The target is a putative acetyltransferase from Devosia.

Target sequence: MSDSEILVRHARSSDSADIKALLDRSWRTHWAPHLDMGAWARYEAARPVEAYVDVYLGAMMVAERGGVVVGMYHLDDGMLHAIHVDSWAIGTGVGTVMMKEAERAGARRLDVRAFNARARAFYASRGWVEIDEHEDTEMGTPVRSIIMERL

Starting nanobody, numbered sequentially along the chain: EVQLVESGGGLVQPGGSLRLSCAASGRISSIRYMAWFRQAPGQEREFVAGIKWIRIEMLYADSVRGRFTNSRDNSKNTLYLQMNSLRAEDTAVYYCAADKFGRAFFGEDSGDYDYWGQGTLVTVSS

Structure prediction before any mutation:
């Protein structure tokens, strides 16, 4: 059976709802636990995932397994703006496939939250180097972010 | 070192639309945040819309939310502001700003931005 095969393709307009749901799950699972209750309220009010997808869907790639969207990334002119694996698909090779694809397509720079130790270790294992650190906010909560580059 | 040039301003009737552009040039690789501010006669410069660039987050003043859309194109080094459902109170000179050093912590304070364009006039009048 080849339903475990991962296909990376351009996002289509019909993927919009699936991508929004995937990004929402990713935020709630991996980011929100590091933030305060005010961040949750601001997230619900602002709907930042919907705003992002509504503008940038045409620039997104999806990873598909067995007809199901299991990941996405957004690469533009060397900037890897986003890369996410659906929470239930983490550890199944989807992230590695997408990251290899993004790297071949010219990904050179990304931003990762300092608290995301797993992502930072993953990028480092692929030869990405932490080059800078800056303050930012996530839905109004102060956070630290790390700029990484692939040389 | 960074130069910002706005365009797309003009005269438009209430309910109309305009698209502003801000072309960035020079040493732009370290730009973290970009924003639109506006200034009406006799008023202070106020935040309109911003975009956090590497990890994209789009920010809007309450007065424009739902009507204005901010976006940036890396390959053209251009920030866009799509303005829909324009009102007389939107009349102002619109400025593009960029934060090179990551100091625009909340994005709404004009003092946090290092580089500014010359502005483009938007007039909403019948």
């Amino acid at each position: 059976m080849s339903d475990s095969e991962i296909l990376v393709r351009h996002a289509r307009s019909s993927d919009s709802a699936d991508i929004k749901a995937l990004l929402d799950r990713s935020w709630r699972t991996h980011w929100a636990p590091h933030l305060d209750m005010g961040a949750w309220a601001r997230y619900e009010a602002a709907r930042p995932v919907e705003a992002y997808v509504d503008v940038y869907l045409g620039a997104m790639m999806v990873a598909e397994r067995g007809g199901v969207v299991v990941g996405m990334y957004h690469l533009d002119d060397g900037m890897l703006h986003a890369i996410h694996v659906d929470s239930w698909a983490i550890g199944t090779g989807v992230g590695t496939v997408m990251m290899k694809e993004a790297e071949r397509a010219g990904a050179r720079r990304l931003d990762v939250r300092a608290f995301n130790a797993r992502a930072r270790a993953f990028y480092a294992s692929r030869g990405w180097v932490e080059i800078d650190e800056h303050e930012d906010t996530e839905m109004g909560t102060p956070v630290r972010s790390i700029i990484m580059e692939r040389l | 070192e960074v130069q910002l040039v706005e365009s797309g301003g003009g005269l438009v009737q209430p309910g109309g639309s305009l698209r502003l552009s801000c072309a960035a040039s020079g040493r732009i690789s370290s730009i973290r945040y970009m924003a639109w501010f506006r200034q009406a006669p006799g008023q202070e410069r106020e935040f309109v819309a911003g975009i956090k660039w590497i990890r994209i987050e789009m920010l809007y003043a309450d007065s424009v939310r739902g009507r204005f859309t901010n976006s940036r194109d890396n390959s053209k080094n251009t920030l866009y502001l799509q303005m829909n459902s324009l009102r007389a109170e939107d009349t102002a000179v619109y400025y593009c700003a960029a934060d090179k050093f990551g100091r625009a912590f909340f994005g709404e304070d004009s003092g946090d931005y290092d580089y500014w364009g010359q502005g483009t006039l938007v007039t909403v009048s019948s």

Every structure and outcome described here comes from computational prediction, and no binding has been measured.

## Mutant 1: positions 55 and 58

R55->L/M58->L, in the binder's CDR2, gives a far poorer predicted binder than the starting design. Originally, R55 lies against target W31, D111 and R113 and forms a salt bridge with E138, while M58 covers target A51, Y52 and V55. The mutant cannot be placed reliably, so neither leucine can be singled out, and the starting design remains the current lead.

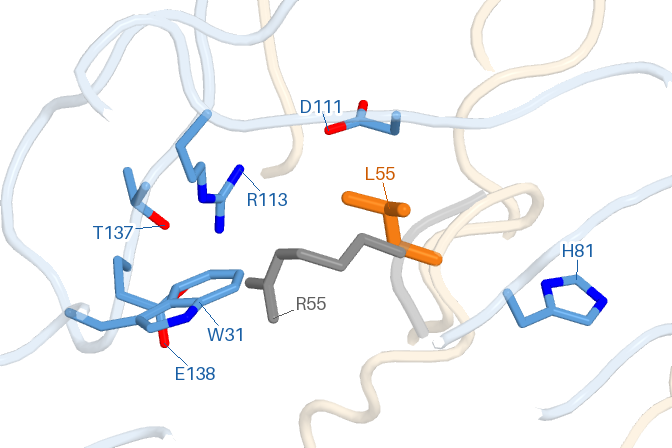
R55->L overlaid on the earlier pose near target W31, R113 and E138, with the old side chain gray, the new one orange and target residues blue. The close-ups each come from a single predicted structure, whose polar contacts are dashed; the text goes by what most predictions agree on, which may be fewer bonds.

## Mutant 2: positions 29, 58 and 105

With S29->Q/M58->I/F105->A, predicted affinity is higher, and this mutant becomes the current lead. The branched I58 keeps target A51 and V55 and exchanges Y52 for Y56, plausibly suiting this hydrophobic helical surface. In CDR3, A105 gives up the phenylalanine's packing against target T137 and P142, while Q29 in CDR1 makes no lasting contact. Framework R65 gains a hydrogen bond to the target A46 backbone, and framework N74 loses one to target D76. No single change can be credited.

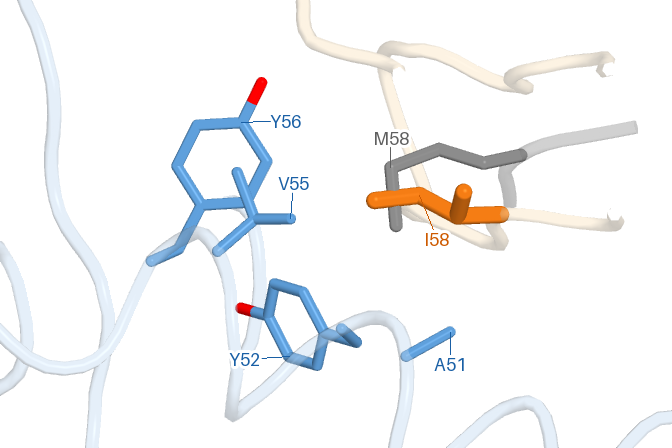
M58->I beside target A51, Y52, V55 and Y56.

## Mutant 3: positions 33 and 55

Y33->H/R55->K leaves predicted affinity about the same and is not kept. In CDR1, H33 loses the tyrosine's hydrogen bond to target D136. K55 still rests on target D111 and R113, losing both the W31 contact and the close approach of like charges at R113, effects that may offset each other.

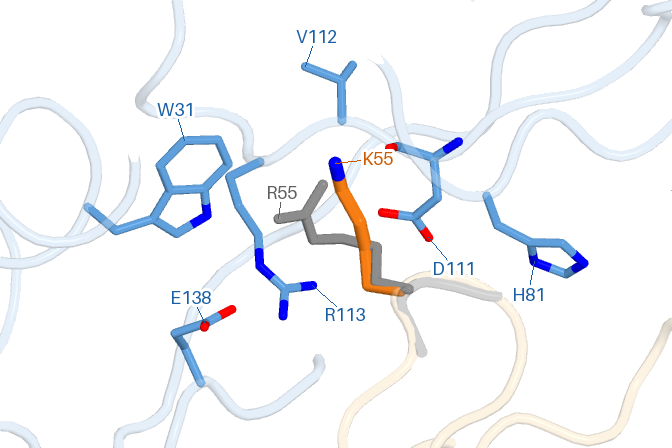
R55->K among target W31, D111, R113 and E138.

## Mutant 4: positions 56 and 57

I56->T/E57->F is expected to be a much weaker binder. In the current lead, I56 of CDR2 sits against the rings of target Y52, Y56 and H81, and E57 touches target M139 near the like-charged E138. The mutant has no dependable pose. A smaller, polar threonine may suit the aromatic site poorly, although the phenylalanine could also be responsible.

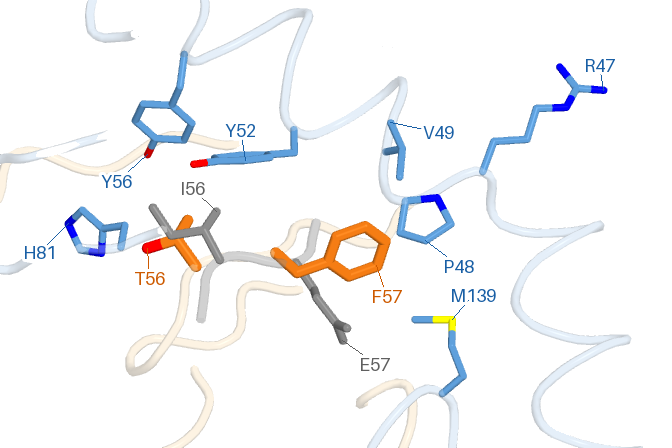
I56->T/E57->F overlaid on the earlier pose, with target Y52, Y56, H81 and M139.

## Mutant 5: positions 54 and 106

I54->R/F106->Y is a better predicted binder, and both changes are carried forward. In CDR2, R54 preserves the isoleucine's packing on target M79 and D111 and its backbone hydrogen bond to H81, and adds a salt bridge to D111. A long aliphatic stem with a positive tip seems well matched to this partly hydrophobic, partly acidic strand surface. Y106 in CDR3 makes no persistent contact, so the salt bridge is the likelier explanation, though it is not tested alone.

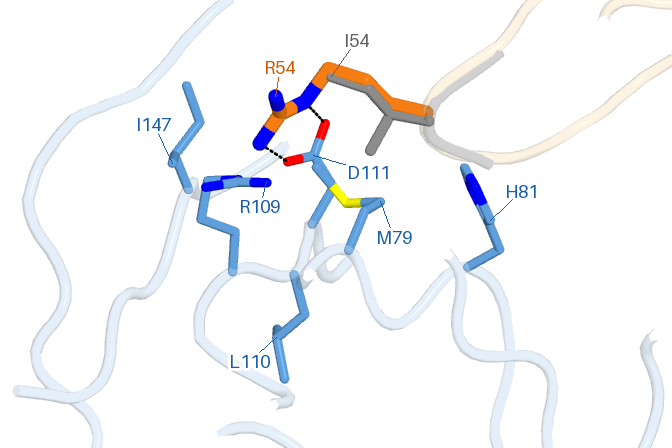
I54->R beside target M79, H81, D111 and I147.

## Mutant 6: positions 55 and 103

R55->I/R103->S is a comparable predicted binder, and the current lead stands. I55 lies against target W31, D111 and R113 without bringing a positive charge near R113, suggesting that nonpolar packing can serve here. Neither residue at CDR3 position 103 engages the target steadily.

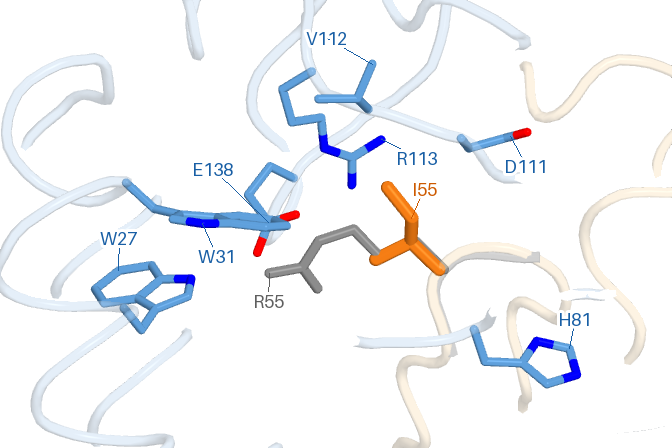
R55->I among target W31, D111 and R113.

## Mutant 7: positions 33 and 59

Predicted affinity is lower for Y33->F/L59->F. Lacking the hydroxyl, F33 cannot hydrogen bond to target D136, while F59 in CDR2 presses on target A46 and M139, which leucine only grazes. Mutant 3 loses the same bond without a net penalty, so that loss alone is an incomplete explanation.

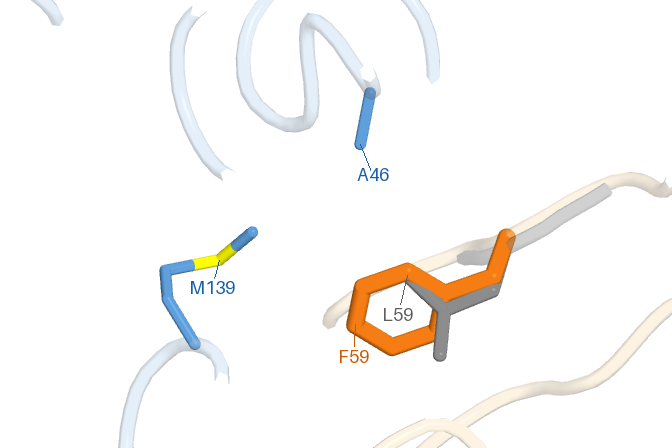
L59->F beside target A46 and M139.

## Mutant 8: positions 51, 54 and 55

I51->K/R54->K/R55->M is a far poorer predicted binder. It puts a charge at binder position 51, which brushes target Y56, and replaces the arginines that contact target M79, D111, W31 and R113. No reliable pose emerges, and the three CDR2 changes cannot be separated.

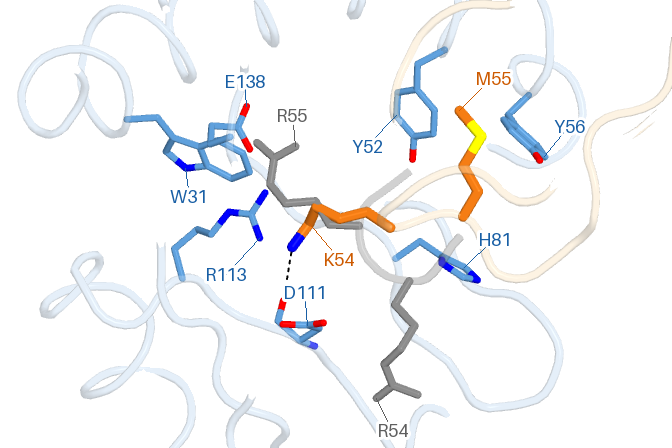
R54->K/R55->M with target W31, H81, D111 and R113.

## Mutant 9: positions 101 and 104

F101->L/A104->L, in CDR3, makes little difference to predicted affinity and is set aside. L104 reaches target E135 and D136, whereas position 101 has no stable contact before or after. A hydrophobic side chain probably gains little against two acidic residues.

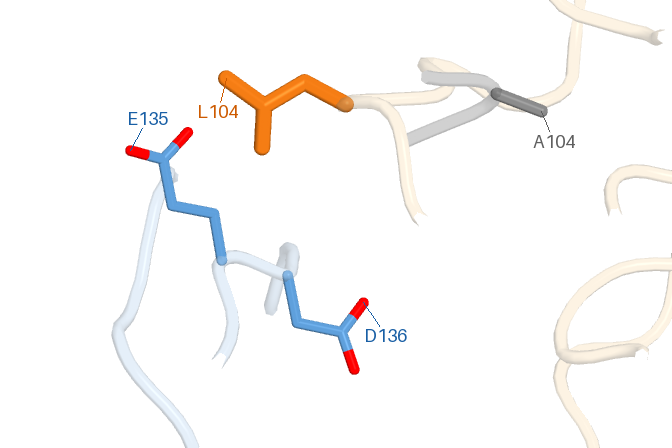
A104->L near target E135 and D136, with the old binder overlaid on the new pose.

## Mutant 10: positions 100 and 104

K100->P/A104->L is expected to bind about as well as the current lead, which is retained. Neither lysine nor proline at CDR3 position 100 holds a target contact. L104 now makes a backbone hydrogen bond to target T137, an interaction that needs no particular side chain.

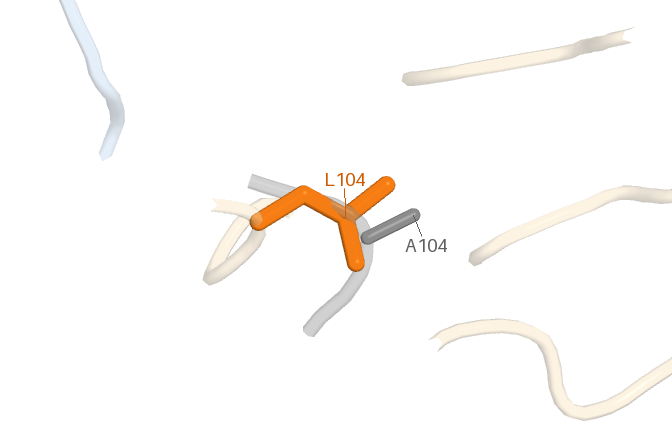
A104->L, with no target residue close enough to be drawn.

## Mutant 11: positions 32 and 55

With R32->H/R55->N, predicted affinity is essentially unchanged. H32 in CDR1 trades packing on target H134 for a hydrogen bond to D136. N55 leaves target W31 and R113 but touches D111 and bonds to its backbone. These polar contacts may merely compensate for the lost packing, and neither change is kept.

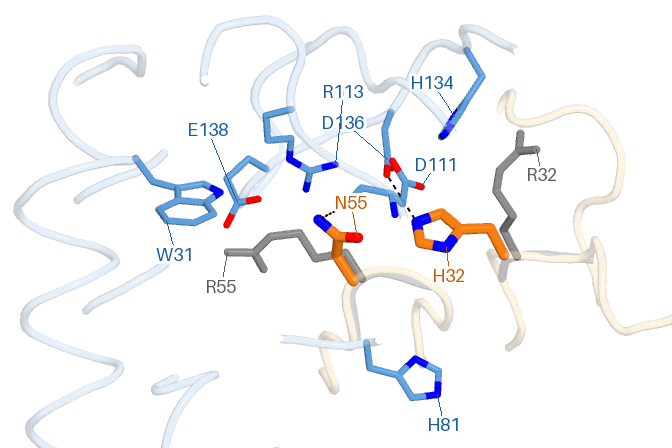
R32->H/R55->N with target W31, D111, H134 and D136.

## Mutant 12: positions 32, 56 and 59

R32->E/I56->M/L59->K is expected to be a far weaker binder. It reverses a charge beside target H134, puts a flexible chain against target Y52, Y56 and H81, and adds a charge near target A46 and M139. As in mutant 4, replacing binder I56 coincides with an uncertain pose, hinting that its shape matters.

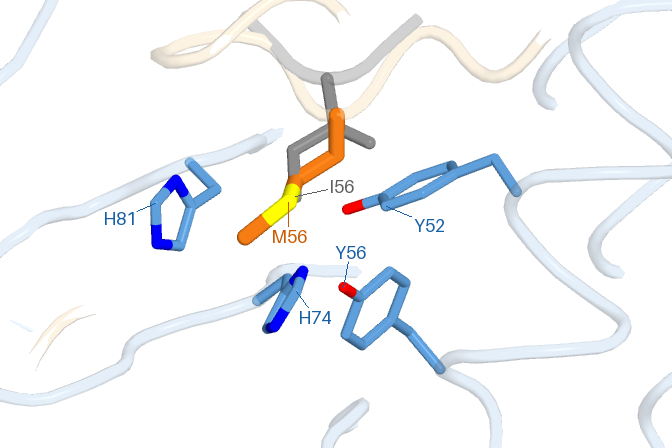
I56->M among target Y52, Y56, H74 and H81.

## Mutant 13: positions 32 and 101

R32->N/F101->L is expected to be a stronger binder and becomes the current lead. N32 gives up packing on target H134 and only skims D136, while position 101 still lacks a regular contact. The gains lie elsewhere: binder R54 hydrogen bonds to target H134, binder R55 bonds to the target D111 backbone, and framework R65 touches target A46. The shorter residue at position 32 may leave H134 accessible to R54, as histidine may in mutant 11, but that mutant's neutral outcome means the bond cannot fully explain the gain.

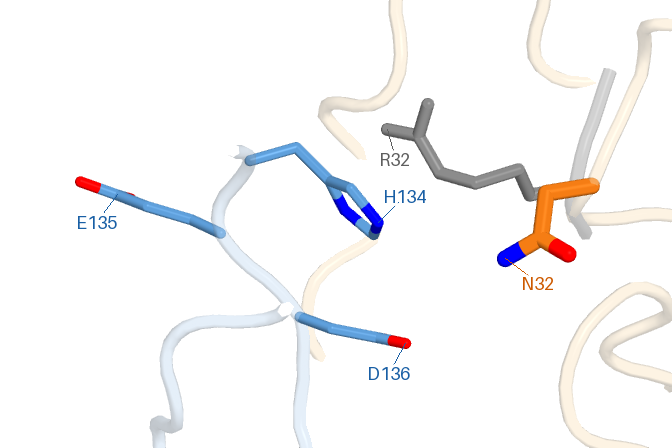
R32->N near target H134, E135 and D136.

## Mutant 14: positions 33 and 106

Y33->F/Y106->L has similar predicted affinity and is not adopted. F33 again forfeits the bond to target D136, and binder position 106 moves from target T137 and G140 to R42 and G140. Tolerance of F33 here points toward L59->F as the liability in mutant 7, although the backgrounds differ.

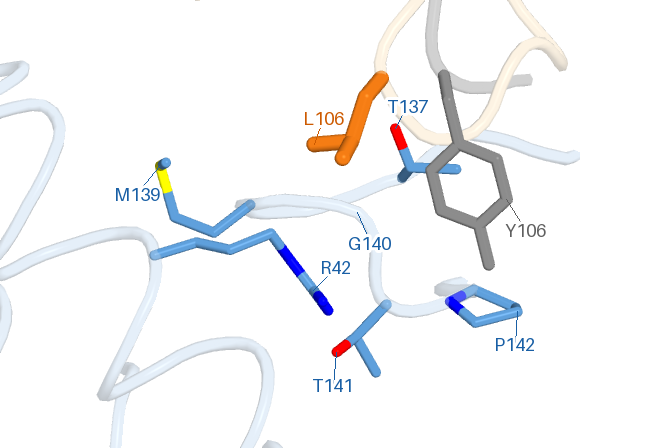
Y106->L near target R42, T137 and G140.

## Mutant 15: positions 54 and 55

Predicted affinity is much lower for R54->A/R55->L. A54 keeps the backbone bond to target H81 and some contact with D111, but loses the salt bridge, the H134 bond and the packing on M79 and I147. L55 loses target W31 and the bond to the D111 backbone. Since position 55 accepts lysine, isoleucine and asparagine, truncating R54 is the likelier cause, though leucine at 55 also appears in mutant 1 and may contribute.

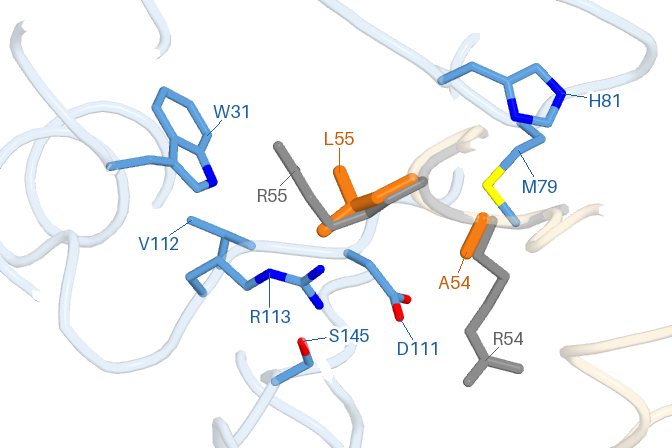
R54->A/R55->L with target W31, M79, H81, D111 and R113.

## Mutant 16: positions 53, 56 and 58

W53->A/I56->W/I58->R gives a much poorer predicted binder. In the current lead, these CDR2 residues together cover target A51, Y52, V55, Y56 and H81, whereas the mutant finds no convincing placement. Removing one ring, crowding in another and adding a charge probably disrupts this largely hydrophobic fit.

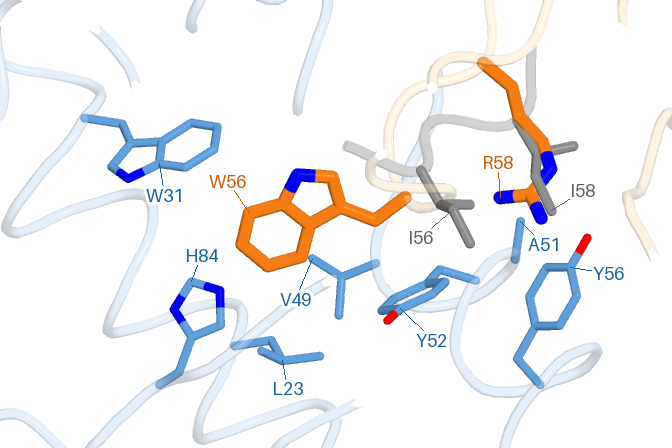
I56->W/I58->R with target W31, A51, Y52 and Y56.

## Mutant 17: positions 57 and 105

For E57->R/A105->R, predicted affinity is far lower. R57 escapes the repulsion from target E138 and pairs with D136, but R105 loses the backbone bond to target T137. The binder shifts, breaking the backbone bond from its W53 to target H81 and bringing its K52 near the like-charged target R113. The new salt bridge apparently cannot offset these disruptions.

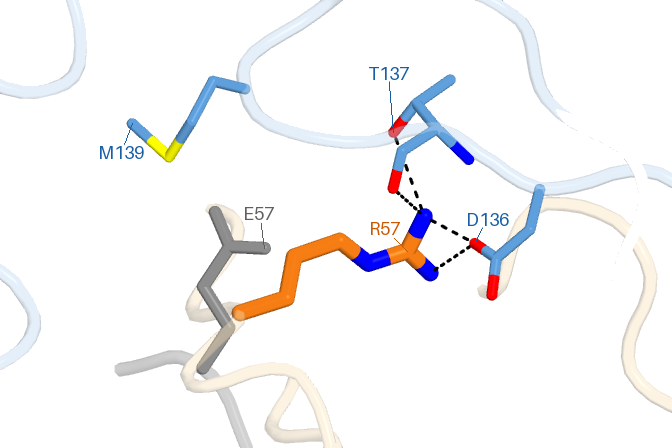
E57->R near target D136, T137 and M139.

## Mutant 18: positions 51 and 106

I51->R/Y106->S is expected to be a much weaker binder. In the current lead, I51 meets target Y56 and Y106 lies on target T137 and G140; the mutant's position is unresolved. As in mutant 8, a positive charge at position 51 may be poorly accommodated, though losing the aromatic ring could also matter.

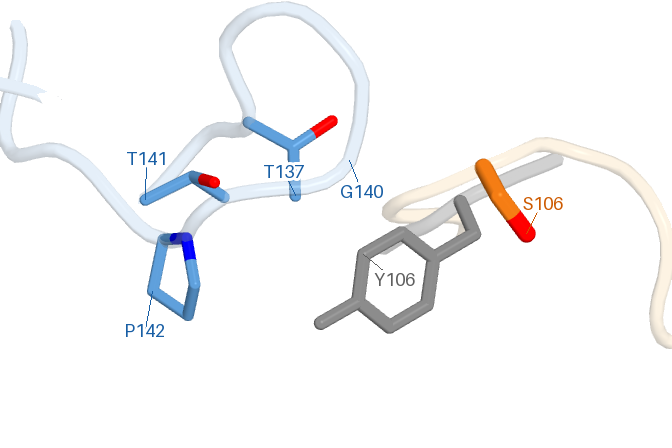
Y106->S overlaid on the earlier pose near target T137, G140 and P142.

## What the predictions favor

The best design overall is mutant 13, a far better predicted binder than the start, carrying S29->Q/R32->N/I54->R/M58->I/F101->L/F105->A/F106->Y.

Final sequence: EVQLVESGGGLVQPGGSLRLSCAASGRIQSINYMAWFRQAPGQEREFVAGIKWRRIEILYADSVRGRFTNSRDNSKNTLYLQMNSLRAEDTAVYYCAADKLGRAAYGEDSGDYDYWGQGTLVTVSS

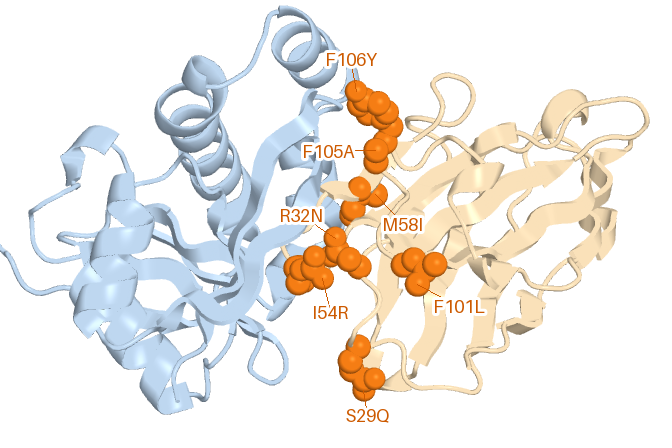
The final complex, with the target pale blue, the binder pale orange and side chains that differ from the start as orange spheres.

CDR2 carries most of this confidently modelled interface. The predictions favor hydrophobic residues at binder positions 51, 53, 56 and 58, here three isoleucines and W53, against target A51, Y52, V55, Y56 and H81. They favor arginine at 54, which combines packing with a salt bridge to target D111. Binder K52, never varied, pairs with target D136, and the backbones of W53 and R54 bond to target H81. In CDR3, a small A105 and a bulkier residue at 106 meet the target around T137 and G140. Binder positions 33 and 55 are more permissive, and extra contacts from 104 bring no evident gain.

Because the changes come in groups, the cautions are inferences. The predictions disfavor positive charge at binder positions 51 and 58, replacing I56, shortening R54, leucine at 55, and new salt bridges that come at the cost of CDR2's fit against the target.